User: How does this antibody Fv sit on its target, a TetR/AcrR family transcriptional regulator?

Target: MSALNEESRQIVASLAQRVGPDADTARIAQAIVSTLQAIDAALTPIIGQQGVAALYRRSLHLCASRHPRVAHLSDRVQASLDLKALDSVLVTESEADALLFGEVMLTTFYELLTTLIGPSLTARLLRDVWTPSLSDTSAQENSP

Starting design: VH: EVKLQESGPSLVKPSQTLSLTCSVTGDSLSDLYLSWIRQFPGNRLEYMGFVFLSGTTIYNPSLKSRISITRDTSKNQYYLDLNSVTTEDTAVYYCANTGGAYWGQGTTVTVSS VL: DIELTQSPATLSVTPGNSVSISCRASQSVEYSSGRNFLFWYQQKSHESPRLLIKYASELLSGIPSRFSGSGSGTDFTLSINSVETEDLAVYFCQQNYNVLPTFGGGTKLEIK

In silico complex, binder last:
């Protein structure tokens, strides 16, 4: 990989903004968990709690080759996310490793959802996750 | 490993509501929604809509006020209701999983007096 | 909506010869990653559609290697090398780029 697509660049930028300057590992873990919570809030009303948990578990599994300390978490995921467990692992990482995990995990999650439901619907469902403070109320315009 | 089966009446009178059931067995990690698709005489396929696990639906705008897709999670069944049918709704009706790897065998519905 | 136009509508071939089926999209179905959200289905008489190719060129497991897909953006081709009698079917392209998926009108492959 040498270049990120537009959506991956947006995700990386959003995470960087949540992290802020001079962040320690605890702050980075908090930013990652907060982003996943926003994703959960956006997706659960649509694909259900089990659907979000399945995507989360699959994304953790796909990240395991690069981040072996999170590999066991995917085996423990059930019908819902366990973000406390993720936070506990991430706070033990270096700042660089935690940030890399966040970038890879979030872009992997986005790409997995995209392959399942297509680009236009994915962008619509997650629009406010990346720009939450300026969200328009477009739910009443959600018609195919 | 996912199996889908459509069921319901084969003959419906004009102006009535067409009601079909899709029964699903098996699990798939990729199943986020279930789709209803119909095929007219002459082979044209039309995507009618889909329902997510939550019950949230997306419908084809051409069917907007006539279609309802619902789910019963306890029975693992999905339902299609199409109101105010005409002879133009005569078709084979399919359900399909996310990604279209598994389709039911289809059920033929004729709208006729 | 993204409209898909297939050509030809009907195609007759002698077994052993090769064929190509065209699908043109009214808008690009190429995602920013380079992946094309274009799919090919085969439907034999009295059967439901069967997925052959996903993402323009990815052949599903169990599909004979004589089937292949190519193209990007708006122009796509399904190719069948050395057609066999079992390939008698209608072939459809389908896009899943937009919220509402759409299908091409189909191409009927007849075997002489």
């Amino acid at each position: 990989m040498s270049a990120l697509n537009e959506e991956s660049r947006q995700i990386v930028a959003s995470l960087a903004q949540r992290v802020g300057p001079d962040a320690d590992t605890a702050r980075i873990a908090q930013a990652i968990v907060s982003t996943l919570q926003a994703i959960d809030a956006a997706l659960t009303p649509i694909i259900g709690q089990q659907g979000v948990a399945a995507l989360y578990r699959r994304s953790l599994h796909l990240c395991a080759s690069r981040h072996p300390r999170v590999a066991h978490l995917s085996d423990r995921v059930q019908a819902s996310l366990d973000l406390k467990a993720l936070d506990s692992v991430l706070v033990t990482e270096s700042e660089a490793d935690a940030l890399l995990f966040g970038e890879v995990m979030l872009t992997t999650f986005y790409e997995l959802l995209t392959t399942l439901i297509g680009p236009s619907l994915t962008a619509r469902l997650l629009r406010d996750v990346w720009t939450p403070s300026l969200s328009d109320t477009s739910a009443q315009e959600n018609s195919p | 490993e996912v199996k889908l089966q459509e069921s319901g009446p084969s003959l419906v009178k004009p102006s009535q509501t067409l009601s079909l059931t899709c029964s699903v067995t098996g699990d798939s990690l990729s199943d986020l929604y279930l789709s209803w698709i119909r095929q007219f005489p002459g082979n044209r396929l039309e995507y009618m809509g889909f329902v997510f696990l939550s019950g949230t639906t997306i419908y084809n705008p051409s069917l907007k006020s006539r279609i309802s897709i619902t789910r019963d999670t306890s029975k693992n069944q999905y339902y299609l209701d199409l109101n105010s049918v005409t002879t133009e709704d005569t078709a084979v009706y399919y359900c399909a999983n996310t990604g279209g790897a598994y389709w039911g065998q289809g059920t033929t519905v004729t709208v006729s007096s | 909506d993204i409209e898909l136009t297939q050509s030809p509508a009907t195609l007759s071939v002698t077994p052993g010869n090769s064929v190509s089926i065209s699908c043109r999209a009214s808008q690009s179905v190429e995602y920013s990653s380079g992946r094309n959200f274009l799919f090919w289905y085969q439907q034999k008489s009295h059967e439901s559609p069967r997925l052959l190719i996903k993402y323009a060129s990815e052949l599903l497991s169990g599909i004979p290697s004589r089937f292949s897909g190519s193209g990007s953006g708006t122009d796509f081709t399904l190719s069948i090398n050395s057609v066999e009698t079992e390939d008698l079917a209608v072939y459809f392209c389908q896009q899943n780029y937009n919220v509402l998926p759409t299908f091409g009108g189909g191409t009927k492959l007849e075997i002489k």

Model: Numbering each chain sequentially, VH L32, Y33, F50 and F52 cover a hydrophobic patch formed by target I46, I47, L116, I117 and L121. VL Y31, F37 and Y97 gather around target P119, while VL S32 hydrogen-bonds to target N5 and E7. These structures are modeled, so every binding effect is a prediction.

User: In what direction, if any, would L to I at VH position 32 and F to Y at VL position 37 move binding?

Model: Sharply downward, by prediction. VH L32 rests against target L116, and VL F37 against target T114, T115, G118 and P119. The mutant has no reliable pose, but altered branching or an added hydroxyl may fit poorly.

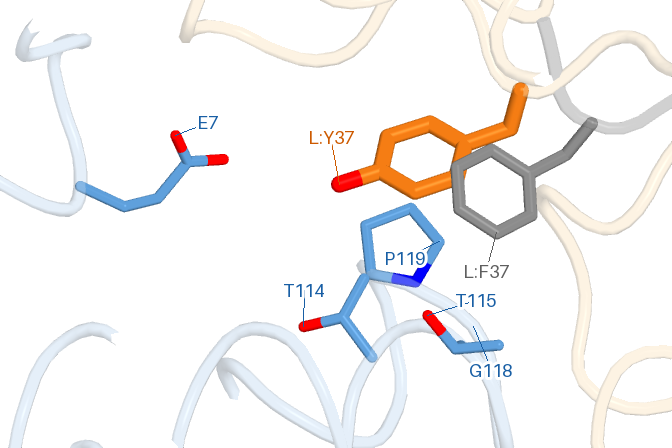
VL F to Y at position 37 near target T114 and P119, with the old side chain gray, the new orange and target residues blue. Throughout, dashed lines are the polar contacts of just the one model drawn; the discussion ignores those that don't recur across predictions.

User: Do Y to F at VL position 31 and V to T at VL position 99 improve or worsen binding?

Model: They greatly worsen predicted binding. VL Y31 contacts target E7, T114 and P119, and VL V99 contacts target S120 and L121. The tyrosine hydroxyl may suit its partly polar surroundings, though the mutant's placement is uncertain.

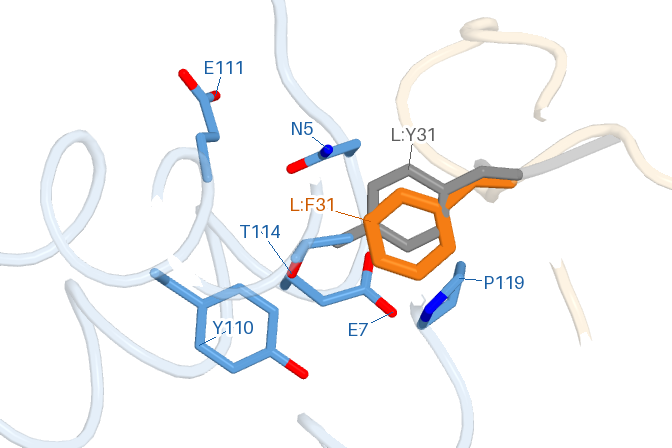
VL Y to F at position 31, near target E7 and T114.

User: Say what Y to N at VL position 31 and L to Q at VL position 100 do to the interaction.

Model: They loosen the modeled interaction severely, leaving no dependable pose. VL L100 has no stable target contact, so losing the ring against target P119 is the likelier cause.

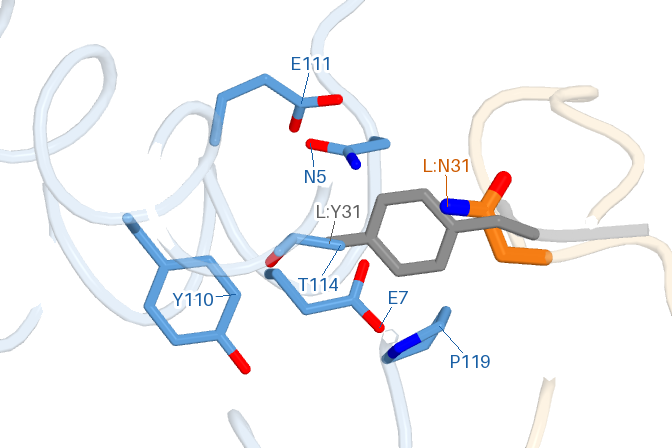
VL Y to N at position 31, overlaid on the parent pose near target P119.

User: Which way would L to D at VH position 29 and Y to S at VL position 31 move binding?

Model: Far downward, as computed. The new contacts are unclear, but serine cannot supply the ring's packing, and aspartate adds charge where VH L29 grazes target A54, R57 and R58.

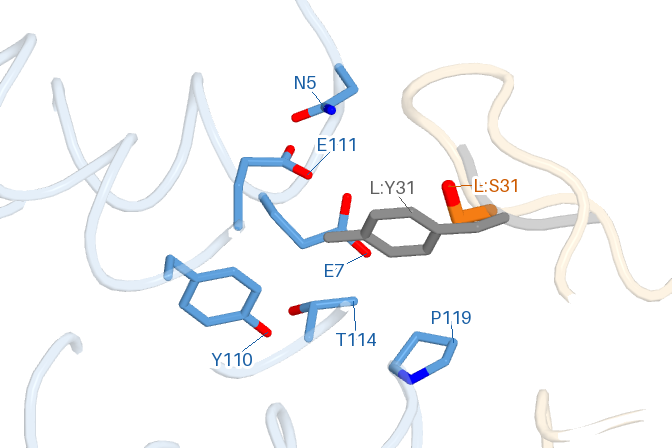
VL Y to S at position 31, near target E7 and P119.

User: Do T to V at VH position 56 and N to G at VL position 96 help or hurt?

Model: They improve predicted binding, and both enter the parent sequence. Valine gives up a hydrogen bond to target P45's backbone but still meets target I46, plausibly a better nonpolar match. Glycine drops faint contacts with target L116 and I117. Either swap could be responsible.

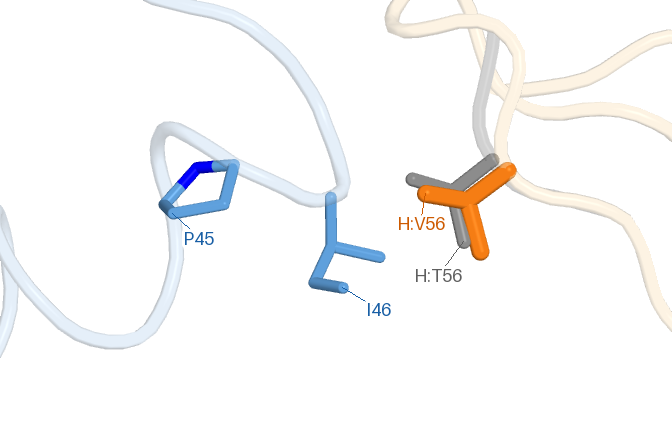
VH T to V at position 56, beside target P45 and I46.

User: What do L to V at VH position 32 and R to V at VL position 35 do to the interaction?

Model: They loosen it greatly in the model, which cannot place the mutant with confidence. Valine may fall short of target L116, which VH L32 reaches. VL R35 only brushes target T115.

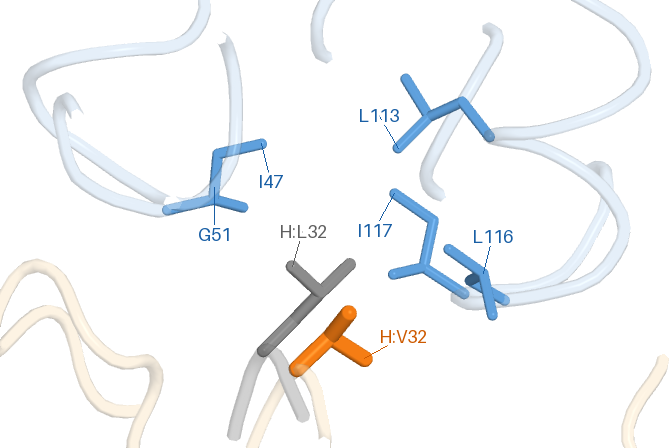
VH L to V at position 32, overlaid on the parent pose near target I47 and L116.

User: Where would binding go with T to A at VH position 57, N to D at VL position 98 and V to T at VL position 99?

Model: Upward, by prediction, so all three join the parent sequence. VL D98 keeps the hydrogen bond to target S120, VL T99 sits lightly by target S120, L121 and R124, and VH A57 makes no lasting contact. These contacts leave the gain unexplained. Tolerating threonine here hints that its earlier partner, VL F31, causes that mutant's loss.

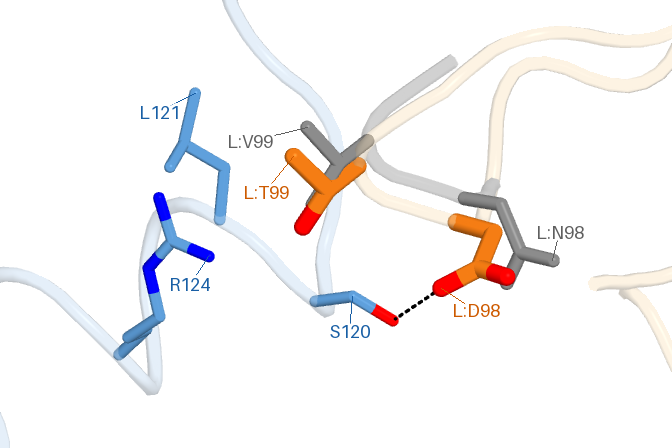
VL N to D at position 98 and V to T at position 99, near target S120 and R124.

User: Do V to I at VH position 56 and G to N at VL position 96 improve or worsen binding?

Model: They worsen computed binding. Isoleucine still meets target I46, and asparagine regains its faint contacts. The reversal is consistent with glycine helping, but the larger isoleucine could also matter.

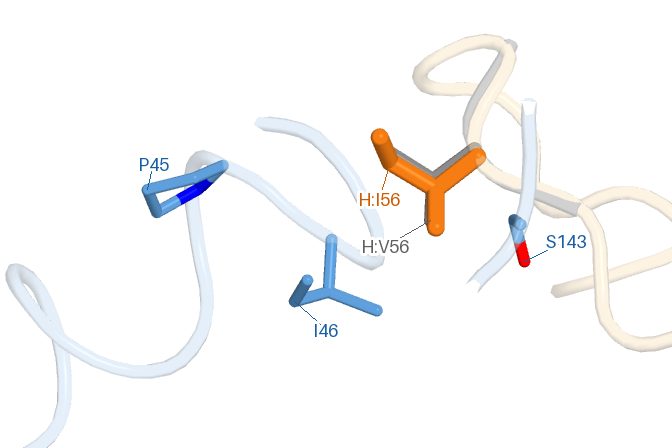
VH V to I at position 56, beside target I46.

User: Say what F to R at VH position 52 and T to N at VL position 99 do to the interaction.

Model: They are predicted to loosen it drastically, with no trustworthy pose. VH F52 lies against target I46, I47 and L121, probably a poor home for a charge. VL T99 has only light contacts to lose.

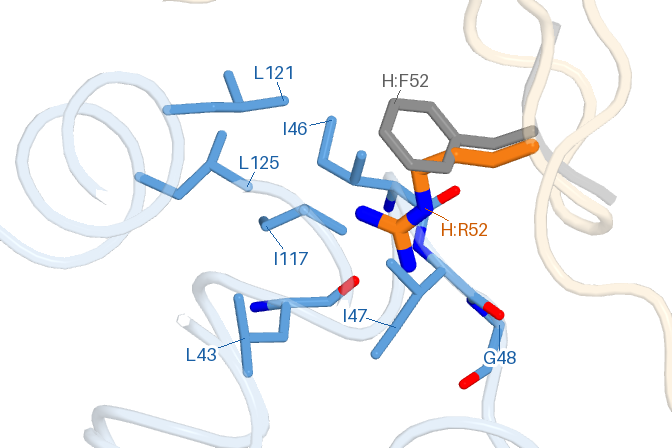
VH F to R at position 52, overlaid on the parent pose near target I46, I47 and L121.

User: Which way would S to V at VH position 30, Y to F at VH position 33 and S to Q at VL position 33 move binding?

Model: Downward, in the model. VH V30 loses a light touch on target L116, while VH F33 retains target I117. VL Q33 bonds to target S2's backbone, but VL S32 loses its hydrogen bonds to target N5 and E7, possibly a poor trade.

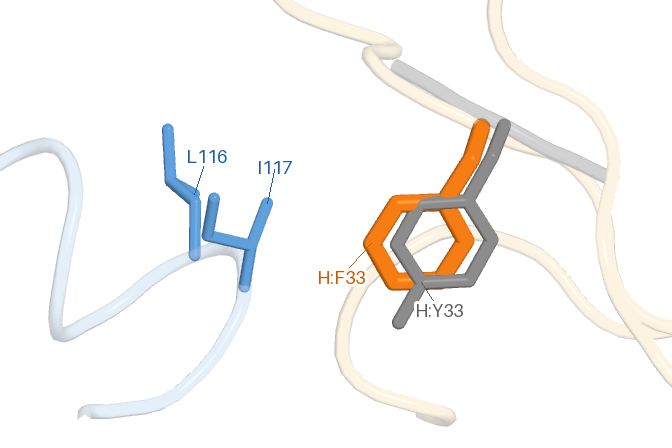
VH Y to F at position 33, beside target L116 and I117.

User: Do F to M at VH position 52, V to W at VH position 56 and D to Y at VL position 98 help or hurt?

Model: They hurt predicted binding badly. The pose shifts, and methionine loses target L121, although tryptophan reaches it. VL positions 97 and 98 each lose hydrogen bonding to target S120, suggesting that added bulk displaces this loop.

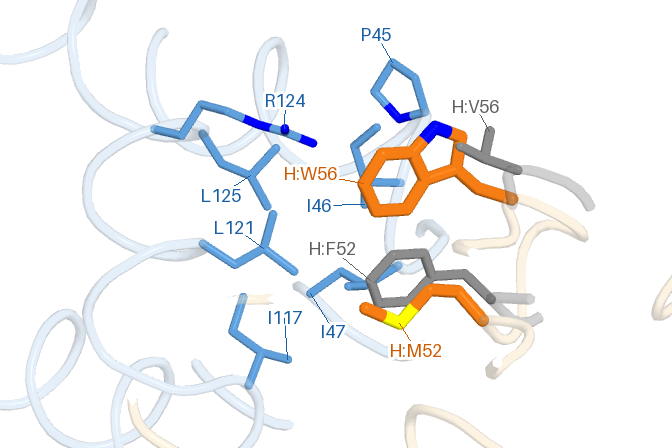
VH F to M at position 52 and V to W at position 56, near target I46 and L121.

User: What do F to V at VH position 52, T to M at VH position 98 and Y to T at VL position 97 do to the interaction?

Model: They greatly loosen the modeled interaction. The Fv sits differently, with methionine against target P21, A23, E95 and L99. Removing the rings that cover target I46, I47 and P119 probably undermines the original site.

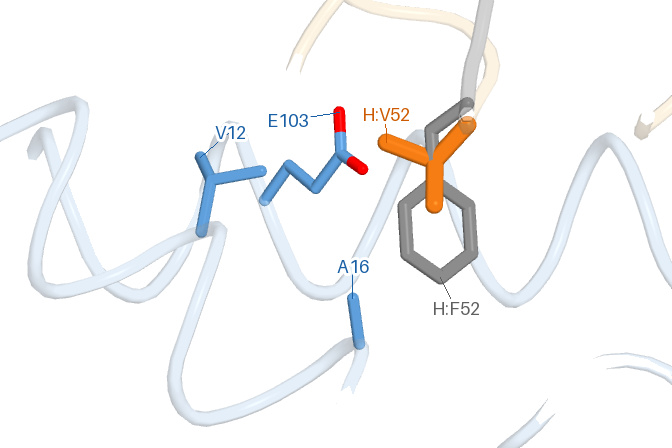
VH F to V at position 52, with the parent overlaid on the new pose near target V12, A16 and E103.

User: In what direction would V to S at VH position 56, S to Y at VL position 32 and Y to L at VL position 97 move binding?

Model: Steeply downward, by prediction, with no settled pose. The swaps may respectively cost packing against target I46, hydrogen bonds to target N5 and E7, and aromatic contact with target P119.

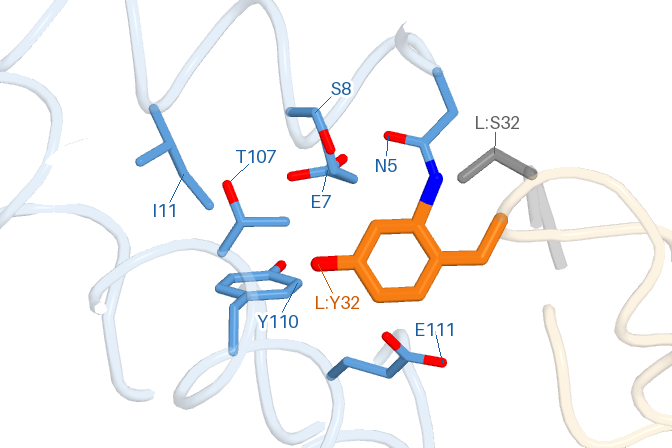
VL S to Y at position 32, near target N5 and E7.

User: Do Y to L at VH position 33 and T to Q at VL position 99 improve or worsen binding?

Model: They greatly worsen computed binding. Glutamine contacts target L121 and bonds to target R124, but leucine scarcely reaches target I117. VL Y31 and S32 also lose bonds to target E111 and N5, respectively. The losses apparently outweigh the gains.

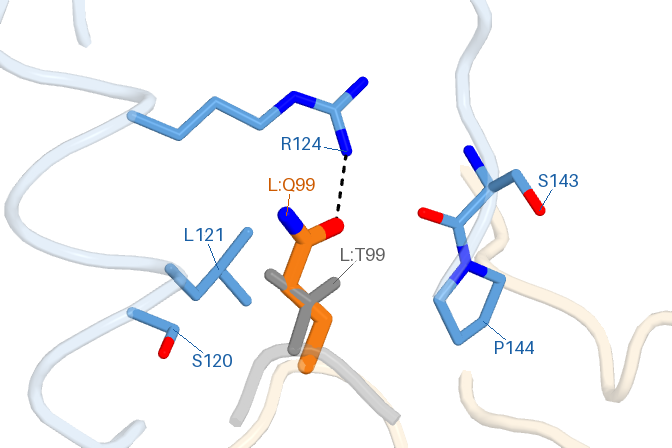
VL T to Q at position 99, near target L121 and R124.

User: Say what D to L at VH position 31 and G to Q at VH position 99 do to the interaction.

Model: They tighten the predicted interaction and join the parent sequence. Where glycine offers no stable contact, glutamine bonds to target T115's backbone and lies against target L116. VH L31 makes no steady contact itself, but nearby VH L29 now settles onto target A54, L55 and R58, so both swaps may contribute, despite VH S54 losing its bond to target P45.

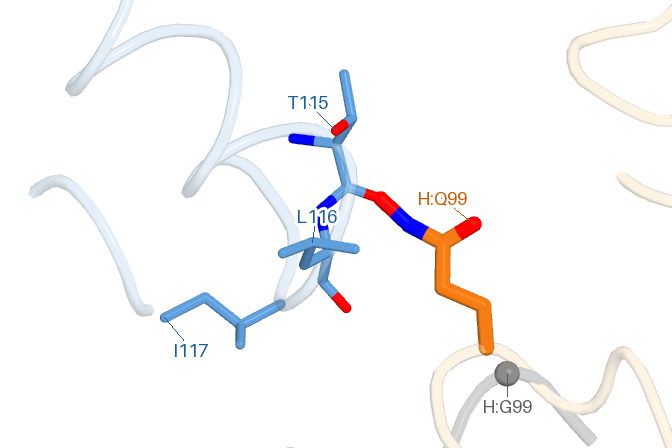
VH G to Q at position 99, beside target T115 and L116.

User: Where would binding go with L to I at VH position 29, F to W at VL position 37 and D to V at VL position 98?

Model: Far downward, as modeled, and the pose is uncertain. Tryptophan may crowd target G118 and P119, and isoleucine may disturb packing around target L55. VL D98 only grazes target S120 in this parent.

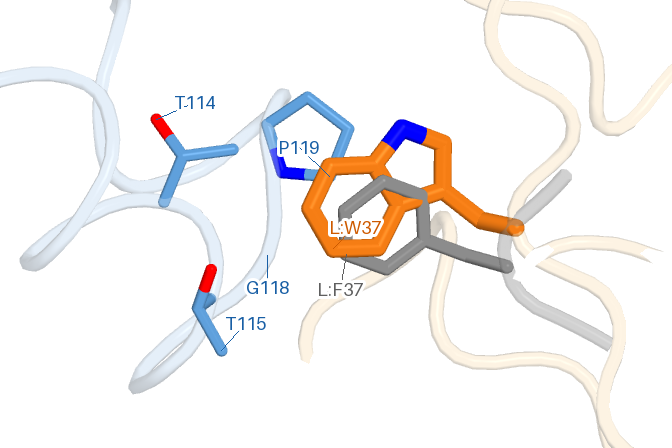
VL F to W at position 37, near target G118 and P119.

User: What do S to Y at VL position 32 and Y to L at VL position 97 do by themselves?

Model: They severely loosen the predicted interaction, leaving no credible pose. The pair is thus damaging even with VH V56 intact, presumably by disrupting contacts with target N5, E7 and P119, though neither swap is isolated.

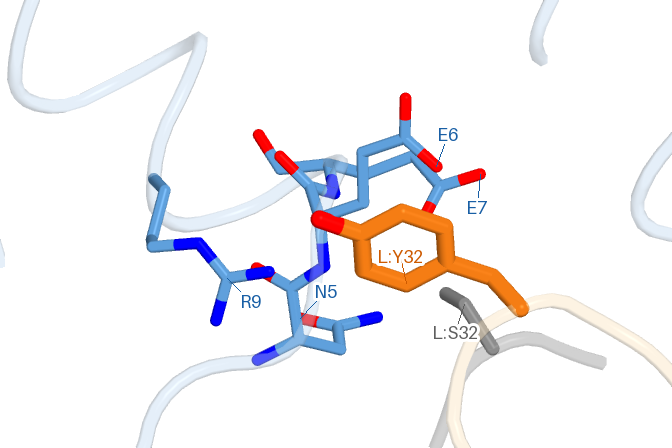
VL S to Y at position 32, overlaid on the parent pose near target N5 and E7.

User: Which design is best overall, and what does this target want?

Model: The last parent sequence, carrying VH L31, V56, A57 and Q99 with VL G96, D98 and T99, is predicted to bind far better than the start: VH: EVKLQESGPSLVKPSQTLSLTCSVTGDSLSLLYLSWIRQFPGNRLEYMGFVFLSGVAIYNPSLKSRISITRDTSKNQYYLDLNSVTTEDTAVYYCANTQGAYWGQGTTVTVSS VL: DIELTQSPATLSVTPGNSVSISCRASQSVEYSSGRNFLFWYQQKSHESPRLLIKYASELLSGIPSRFSGSGSGTDFTLSINSVETEDLAVYFCQQGYDTLPTFGGGTKLEIK

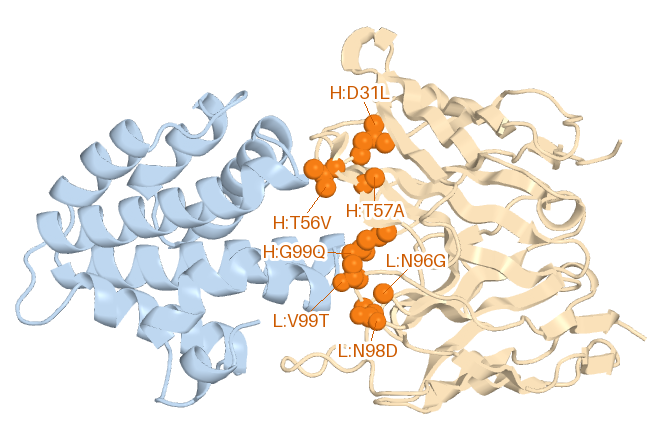
The final complex, with the target pale blue, the binder pale orange and changed side chains as orange spheres.

The predictions favor aromatic VH Y33 and F52, with leucine at VH position 32, over the target's hydrophobic patch, and VL Y31, F37 and Y97 around target P119. They also favor small, polar VL S32 beside target N5 and E7, compact, nonpolar VH V56 against target I46, and VH Q99 reaching target T115's backbone.

Because the swaps come in groups, these preferences are inferences. On that basis, the predictions discourage removing or enlarging the central rings, putting charge on the hydrophobic patch, and adding bulk at VL position 32.